Edits to a nanobody directed at Hfq

The target is the RNA-binding protein Hfq from Armatimonadota, with the sequence: MNKSPLNLQDMFLNQVRKENIGVTIYLIGGVQLRGHVRGFDAFTILLESVGKPTQLVYKHAVTSIVPARPVPNFYSEVHRELSGEKLEREQQPASTTTSQS

The starting nanobody, numbered sequentially along its chain, is: QVQLVESGGGSAQPGGSLRLSCAVSGSIPNAIAYGWFRQAPGKQRELVARIIAYVGRTNYADSVKGRFTISRDNGWNTVYLQSNSLKPEDSAVYYCNVIFLKFNGPPLKDYWGQGTQVTVSS

All structures and changes in binding described here are computed predictions, and none has been measured.

1. The binder edits P29->W/I52->S/L101->Q are expected to weaken the complex greatly, leaving no reliable pose. In the starting design, P29 of CDR1 grazes the target's V66, I52 of CDR2 rests on its Y75 and H79, and L101 of CDR3 lies against its L8, Q9, F12 and F74. Putting polar side chains at the last two sites plausibly costs hydrophobic contact, though no edit is tested separately. The starting design remains the current lead.

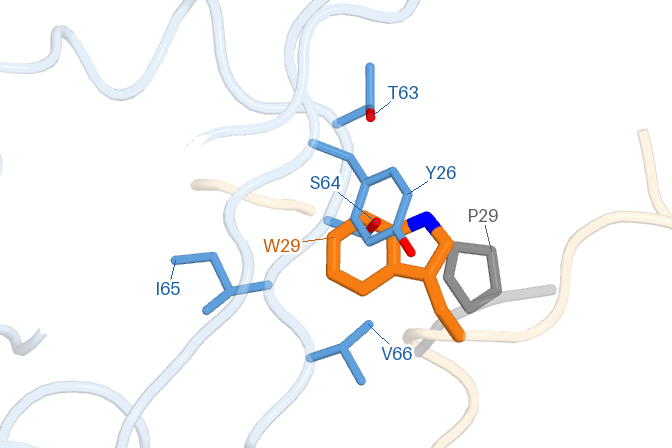
P29->W, overlaid on the earlier pose near the target's Y26, S64 and V66, with the old side chain gray, the new one orange and target residues blue. Here and below, any dashes link polar atoms that lie close in one sampled model; the discussion ignores those that don't recur across predictions.

2. If the binder undergoes Y54->T/F103->V, the complex is predicted to form far less readily, and no dependable structure emerges. Y54 of CDR2 leans on the target's Y75, while F103 of CDR3 sits among its Q9, F12, L13, V62 and I65. Valine may be too short to fill that largely hydrophobic site. The pair is dropped.

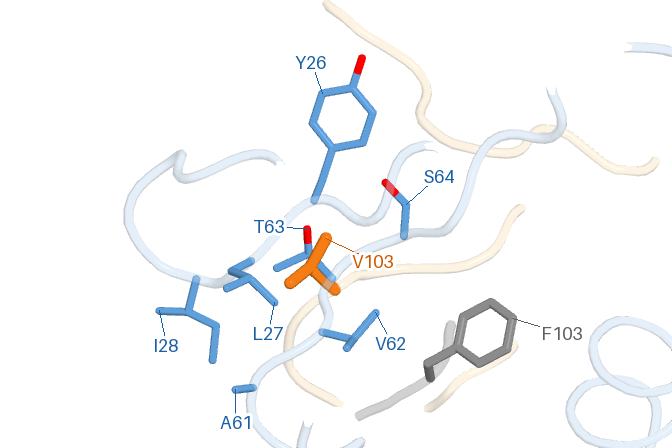
F103->V, overlaid on the earlier pose, with the target's Y26, V62, T63 and S64.

3. Consider K102->R/F103->G, which greatly worsens predicted binding and leaves the binder's placement uncertain. K102 hydrogen bonds to the target's Q9 through its own backbone, which arginine could also do. Glycine removes the whole side chain at 103 and loosens the loop, making it the likelier cause. Neither edit is kept.

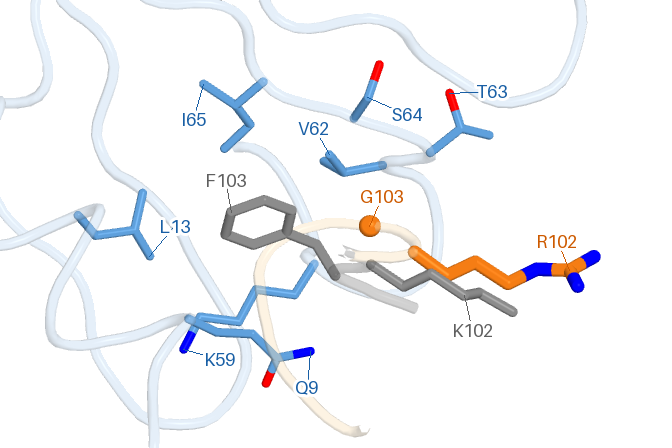
K102->R/F103->G, overlaid on the earlier pose, with the target's Q9, L13, V62 and I65.

4. In the Y54->F/N104->G variant, the binder's modelled hold is much weaker, with no trustworthy pose. Phenylalanine retains the ring that meets the target's Y75, whereas glycine deletes the CDR3 side chain that touches its H60 and V62. The second change looks the more disruptive, and the current lead stands.

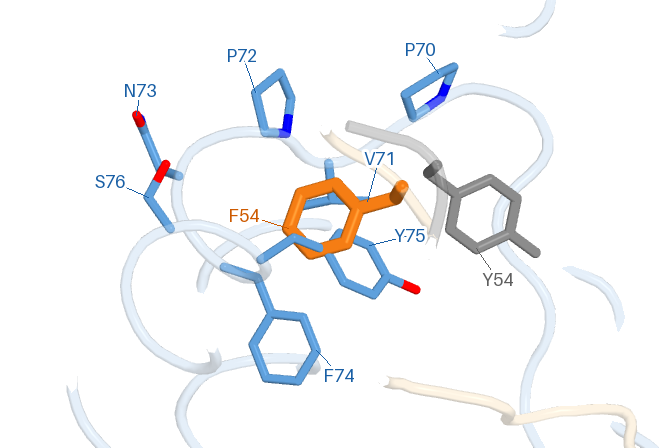
Y54->F, overlaid on the earlier pose, with the target's P72, F74 and Y75.

5. The combination I32->L/L101->Y/K102->R is expected to weaken the complex severely, and the model settles on no pose. I32 of CDR1 contacts the target's F74, Y75 and V78, and L101 also reaches F74. A bulky, hydroxyl-bearing tyrosine may not fit where that leucine lies beside the target's L8 and F12, but the three effects cannot be separated. The set is discarded.

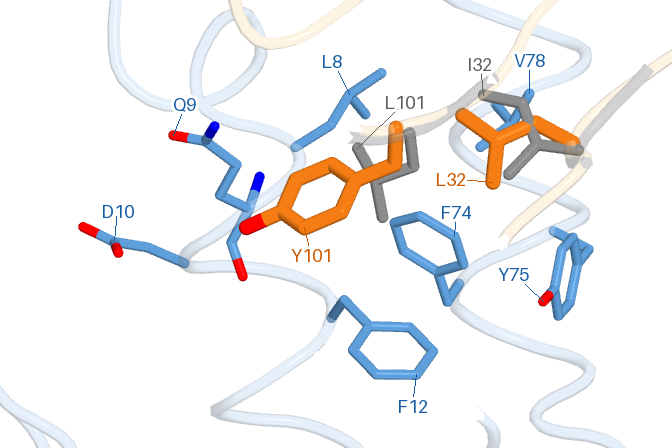
I32->L/L101->Y, overlaid on the earlier pose, with the target's L8, F12, F74, Y75 and V78.

6. With R50->S/I99->V, the complex is predicted to form less readily, again without a reliable structure. R50 of CDR2 and I99 of CDR3 both press on L82 in a target helix. Shortening both probably uncovers that leucine, and the edits are not retained.

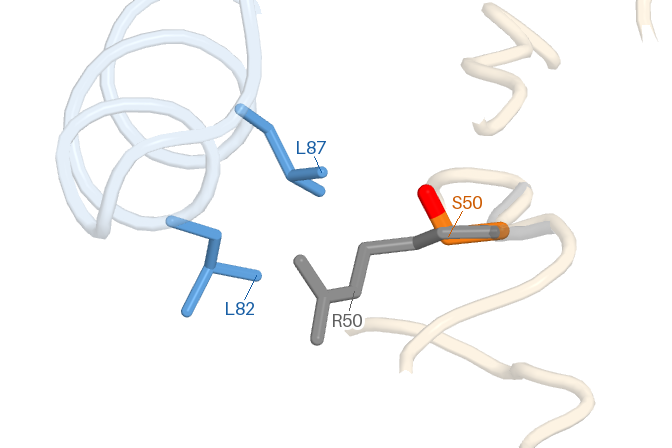
R50->S, overlaid on the earlier pose, with the target's L82 and L87.

7. Consider P29->H/Y54->F, which improves predicted binding and gives a new current lead. Where proline only brushed the target's V66, H29 lies against both Y26 and V66, and F54 preserves the contact with Y75. The binder shifts, so that N104 gains a hydrogen bond to the target's V62 backbone while G105 and P107 lose hold of its Q9. The wider reach of histidine over the target's strands may explain the gain, although it is not isolated. That F54 is tolerated here also points toward N104->G as the trouble in trial 4.

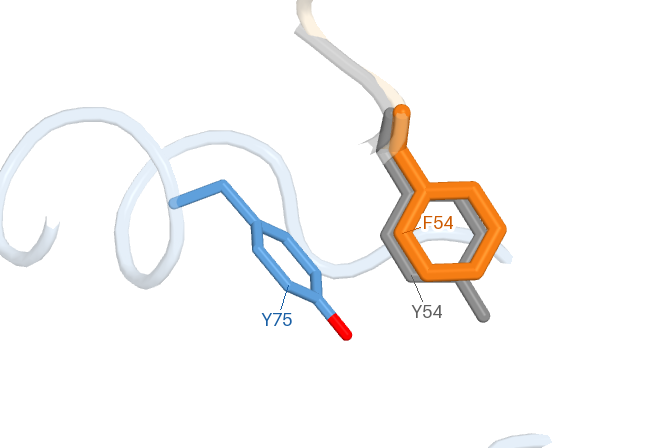
Y54->F beside the target's Y75, with the old binder overlaid on the new pose.

8. In the F103->L/D110->Y variant, the computed hold is far weaker and no credible pose is found. Leucine is hydrophobic but lacks the broad face that F103 offers the target's F12, L13 and I65. Tyrosine cannot form the salt bridge between D110 of CDR3 and the target's R89. Either loss could matter, and both original residues stay.

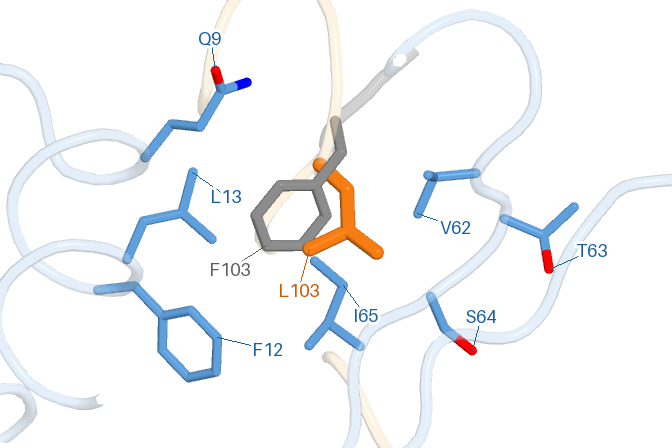
F103->L, overlaid on the earlier pose, with the target's F12, L13, V62 and I65.

9. The CDR2 edits I52->L/T58->L are expected to weaken the complex greatly, leaving its geometry unresolved. In the current lead, I52 fits against the target's Y75, V78 and H79, while T58 scarcely reaches H79. Both edits remove a branch close to the backbone, which may alter the fit against this helix. They are set aside.

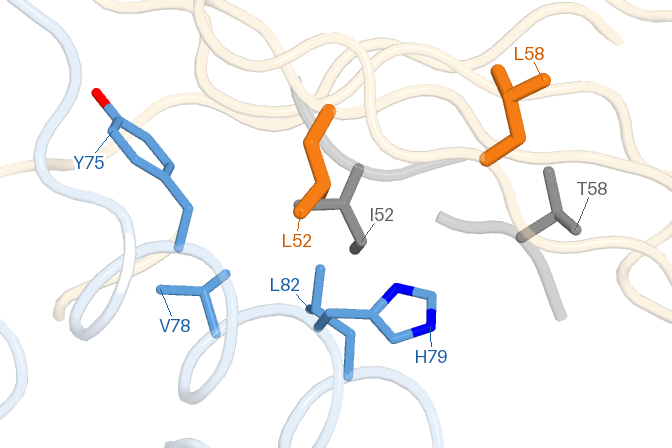
I52->L/T58->L, with the target's Y75, V78, H79 and L82.

10. If the binder undergoes H29->L/R50->M, the complex is predicted to form far less readily, with no firm pose. The edits replace the ring lying on the target's Y26 and V66 and the charged side chain covering its L82. Both replacements are hydrophobic, which suggests that greasiness alone is not enough at one or both sites. The current lead is unchanged.

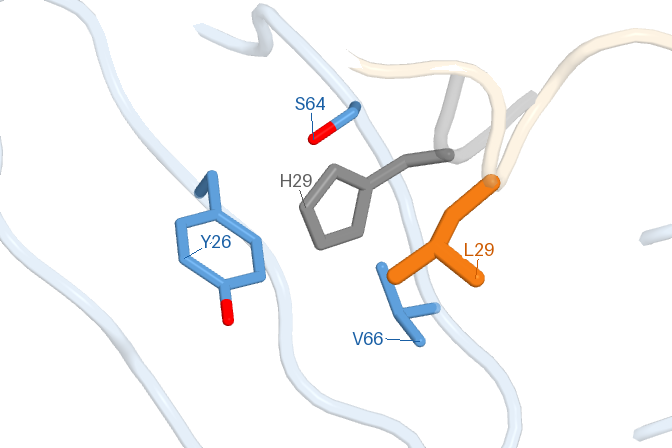
H29->L, overlaid on the earlier pose, with the target's Y26, S64 and V66.

11. Consider I52->L/R57->F in CDR2, which worsens predicted binding. F57 touches the target's H79 as arginine did, but L52 keeps only H79 and loses Y75 and V78. The binder moves, and A53 also leaves Y75, although G105 and P107 regain the target's Q9. Together with trial 9, this suggests that isoleucine has the better shape for position 52. Neither edit is carried forward.

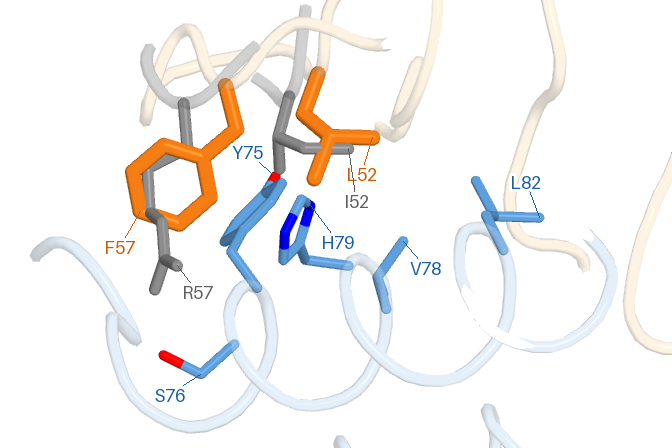
I52->L/R57->F, with the target's Y75, V78 and H79.

12. In the N30->T/R50->Q variant, the predicted hold is much weaker, and the binder cannot be placed with confidence. N30 of CDR1 touches the target's S64 and hydrogen bonds to the backbone of its I65, which the shorter threonine may not reach. Glutamine removes the charge and some length from the side chain on the target's L82. The pair is dropped.

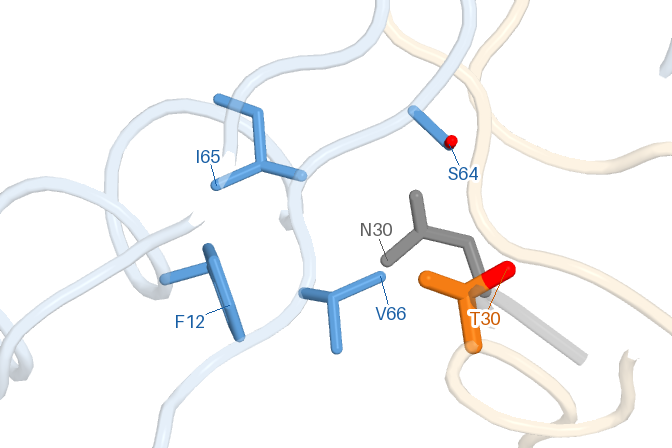
N30->T, with the target's F12, S64, I65 and V66.

13. On its own, N30->T is expected to weaken the complex. T30 touches the target's S64 and V66 but makes no hydrogen bond to I65. In the shifted pose, H29, L101 and N104 lose contact with the target's Y26, Q9 and H60 respectively, while G105 and P107 return to Q9. The asparagine amide appears to fix the binder against the target strand, and it is retained. The larger loss in trial 12 suggests that R50->Q does additional harm.

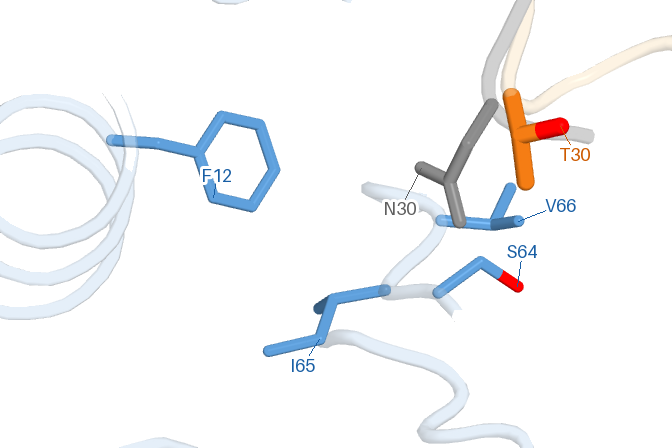
N30->T as a single edit, with the target's S64, I65 and V66.

14. If the binder undergoes R57->E, the complex is predicted to form more readily, and this variant becomes the current lead. Arginine and glutamate both lie against the target's H79, so the contacts do not explain the gain. An acidic group may simply be a better neighbor for histidine, which can donate a hydrogen bond or carry a positive charge.

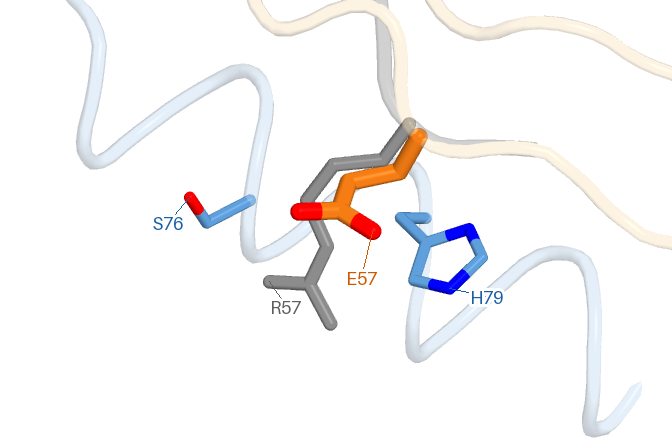
R57->E, with the target's S76 and H79.

15. Consider A33->Y/I99->L/L101->F, which sharply worsens predicted binding and yields no reliable pose. A33 of CDR1 just reaches the target's L82, I99 rests on that same residue, and L101 lies against its L8, Q9, F12 and F74. Adding two rings and reshaping position 99 may crowd a surface that already fits closely. All three edits are discarded.

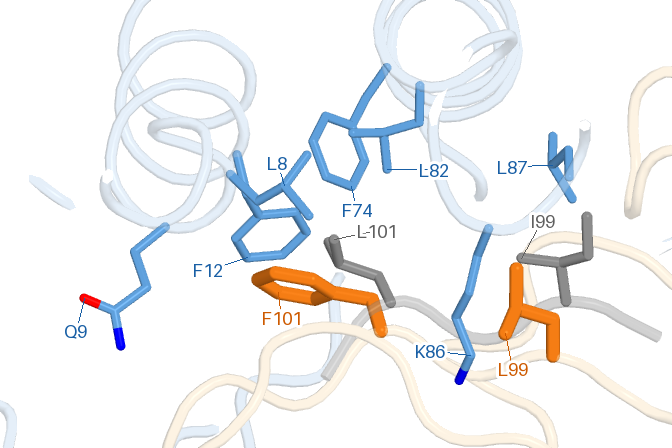
I99->L/L101->F, with the target's L8, F12, F74 and L82.

16. In the I32->L/V55->T/K102->N variant, the modelled hold is weaker. L32 keeps the target's F74 and V78 but loses Y75, and T55 of CDR2 keeps Y75 but loses P72. N102 preserves the backbone bond to the target's Q9 and adds a hydrogen bond to its E90. The pose shifts, bringing N30 onto the target's V66, F54 onto P70, and N104 into a hydrogen bond with the H60 backbone. However, H29 leaves Y26 and V66, and N30 leaves S64, losses that may outweigh the gains. The current lead stands.

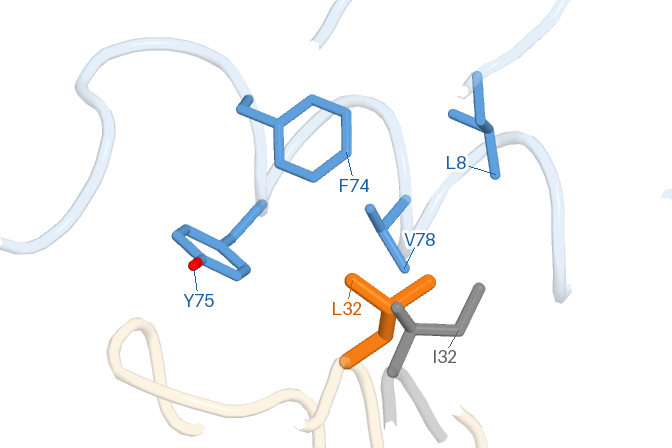
I32->L, with the target's L8, F74, Y75 and V78.

17. The single edit K102->M is expected to weaken the complex greatly. The backbone bond to the target's Q9 survives, and P107 gains contact with Q9. Elsewhere, N30 loses its hydrogen bond to the target's I65, I32 leaves F74, and V55 leaves P72. The local contacts do not explain so large an effect, but a nonpolar side chain here may unsettle the loop and the binder's seating. The edit is not kept.

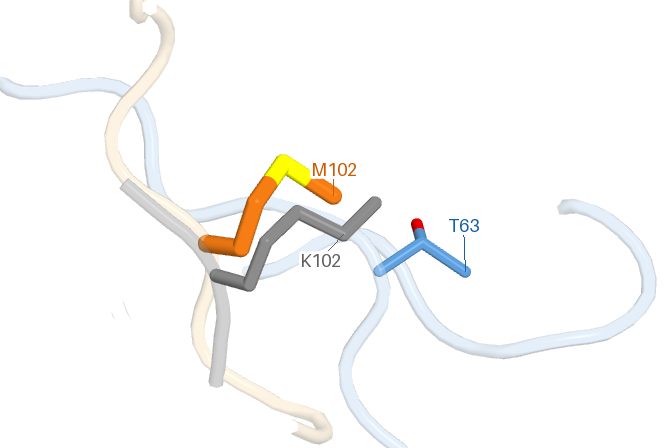
K102->M, with the target's T63.

18. With A31->L/N59->D, the complex is predicted to form more readily, and both edits enter the current lead. L31 of CDR1 only skims the target's Y75, as alanine did. N59 of CDR2 had by now only a faint contact with the target's S83, whereas D59 hydrogen bonds to H79. P106 also comes to rest on the target's R89. The new bond is the likelier source of the gain and echoes R57->E, though the aspartate is not tested alone.

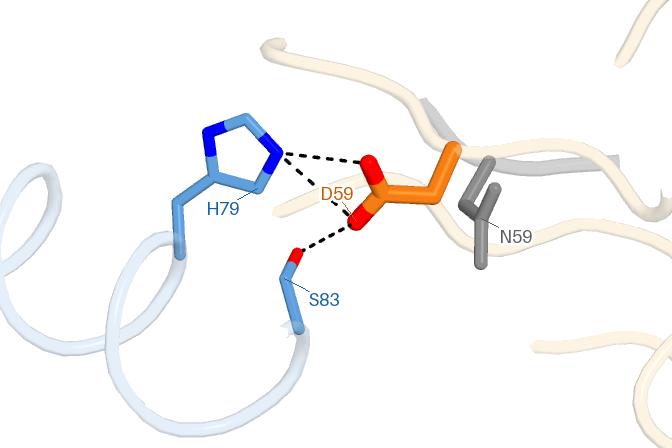
N59->D, with the target's H79 and S83.

19. Consider I32->L/F54->G/K102->T, which improves predicted binding and becomes the current lead. L32 holds the target's F74 and V78 but gives up Y75. G54 loses the ring that lay on P70 and Y75, and T102 keeps the backbone bond to Q9. As the binder shifts, V55 leaves the target's Y75 and L101 leaves F74. These mostly lost contacts do not account for the improvement, though glycine may let CDR2 settle more comfortably. The result does show that I32->L, present in two earlier losing sets, can be accommodated.

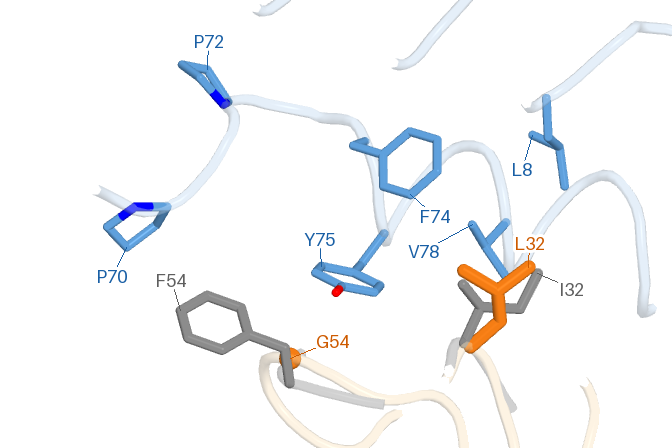
I32->L/F54->G, with the target's P70, F74, Y75 and V78.

The best design overall is that of trial 19, which carries P29->H/A31->L/I32->L/Y54->G/R57->E/N59->D/K102->T. It is predicted to bind far better than the starting design, and its interface is modelled with confidence.

Its sequence is: QVQLVESGGGSAQPGGSLRLSCAVSGSIHNLLAYGWFRQAPGKQRELVARIIAGVGETDYADSVKGRFTISRDNGWNTVYLQSNSLKPEDSAVYYCNVIFLTFNGPPLKDYWGQGTQVTVSS

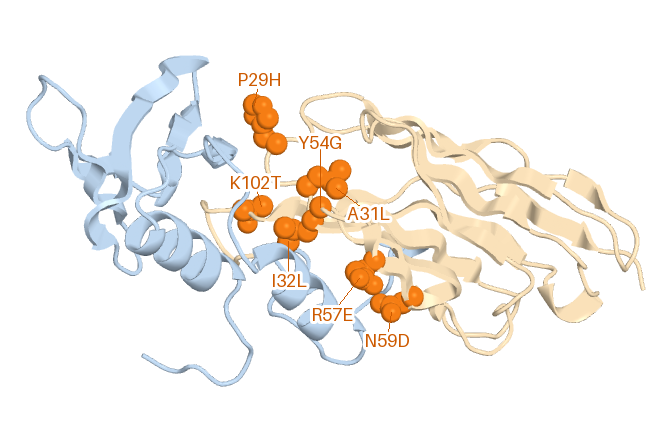
The whole final complex, with the target pale blue, the binder pale orange and the side chains that differ from the start as orange spheres.

Against this target, the predictions favor a hydrophobic center supplied by CDR3, with phenylalanine at binder position 103 among the target's F12, L13, V62 and I65, and leucine at 101 against its L8 and F12. Beside these, they favor a polar residue such as threonine at 102, whose backbone bonds to the target's Q9, asparagine at 104 by its H60, and aspartate at 110 paired with its R89. Along the target's strands, the preferred binder residues are histidine at 29, which covers Y26 and V66 and finally hydrogen bonds to S64, and asparagine at 30, which bonds to the I65 backbone.

On the target's helical surface from F74 to L82, the predictions favor leucine or isoleucine at binder position 32, isoleucine at 52 and 99, and acidic side chains at 57 and 59 next to H79. Arginine remains at 50, covering the target's L82, despite lying near the like charge of R89. Position 54 needs no ring.

The clearest changes to avoid are threonine at 30 and methionine at 102, each predicted to be harmful on its own. Smaller residues at 103, aromatic or polar ones at 101, glycine at 104 and replacements at 50 or 52 are also disfavored, with less certainty because they appear only alongside other edits.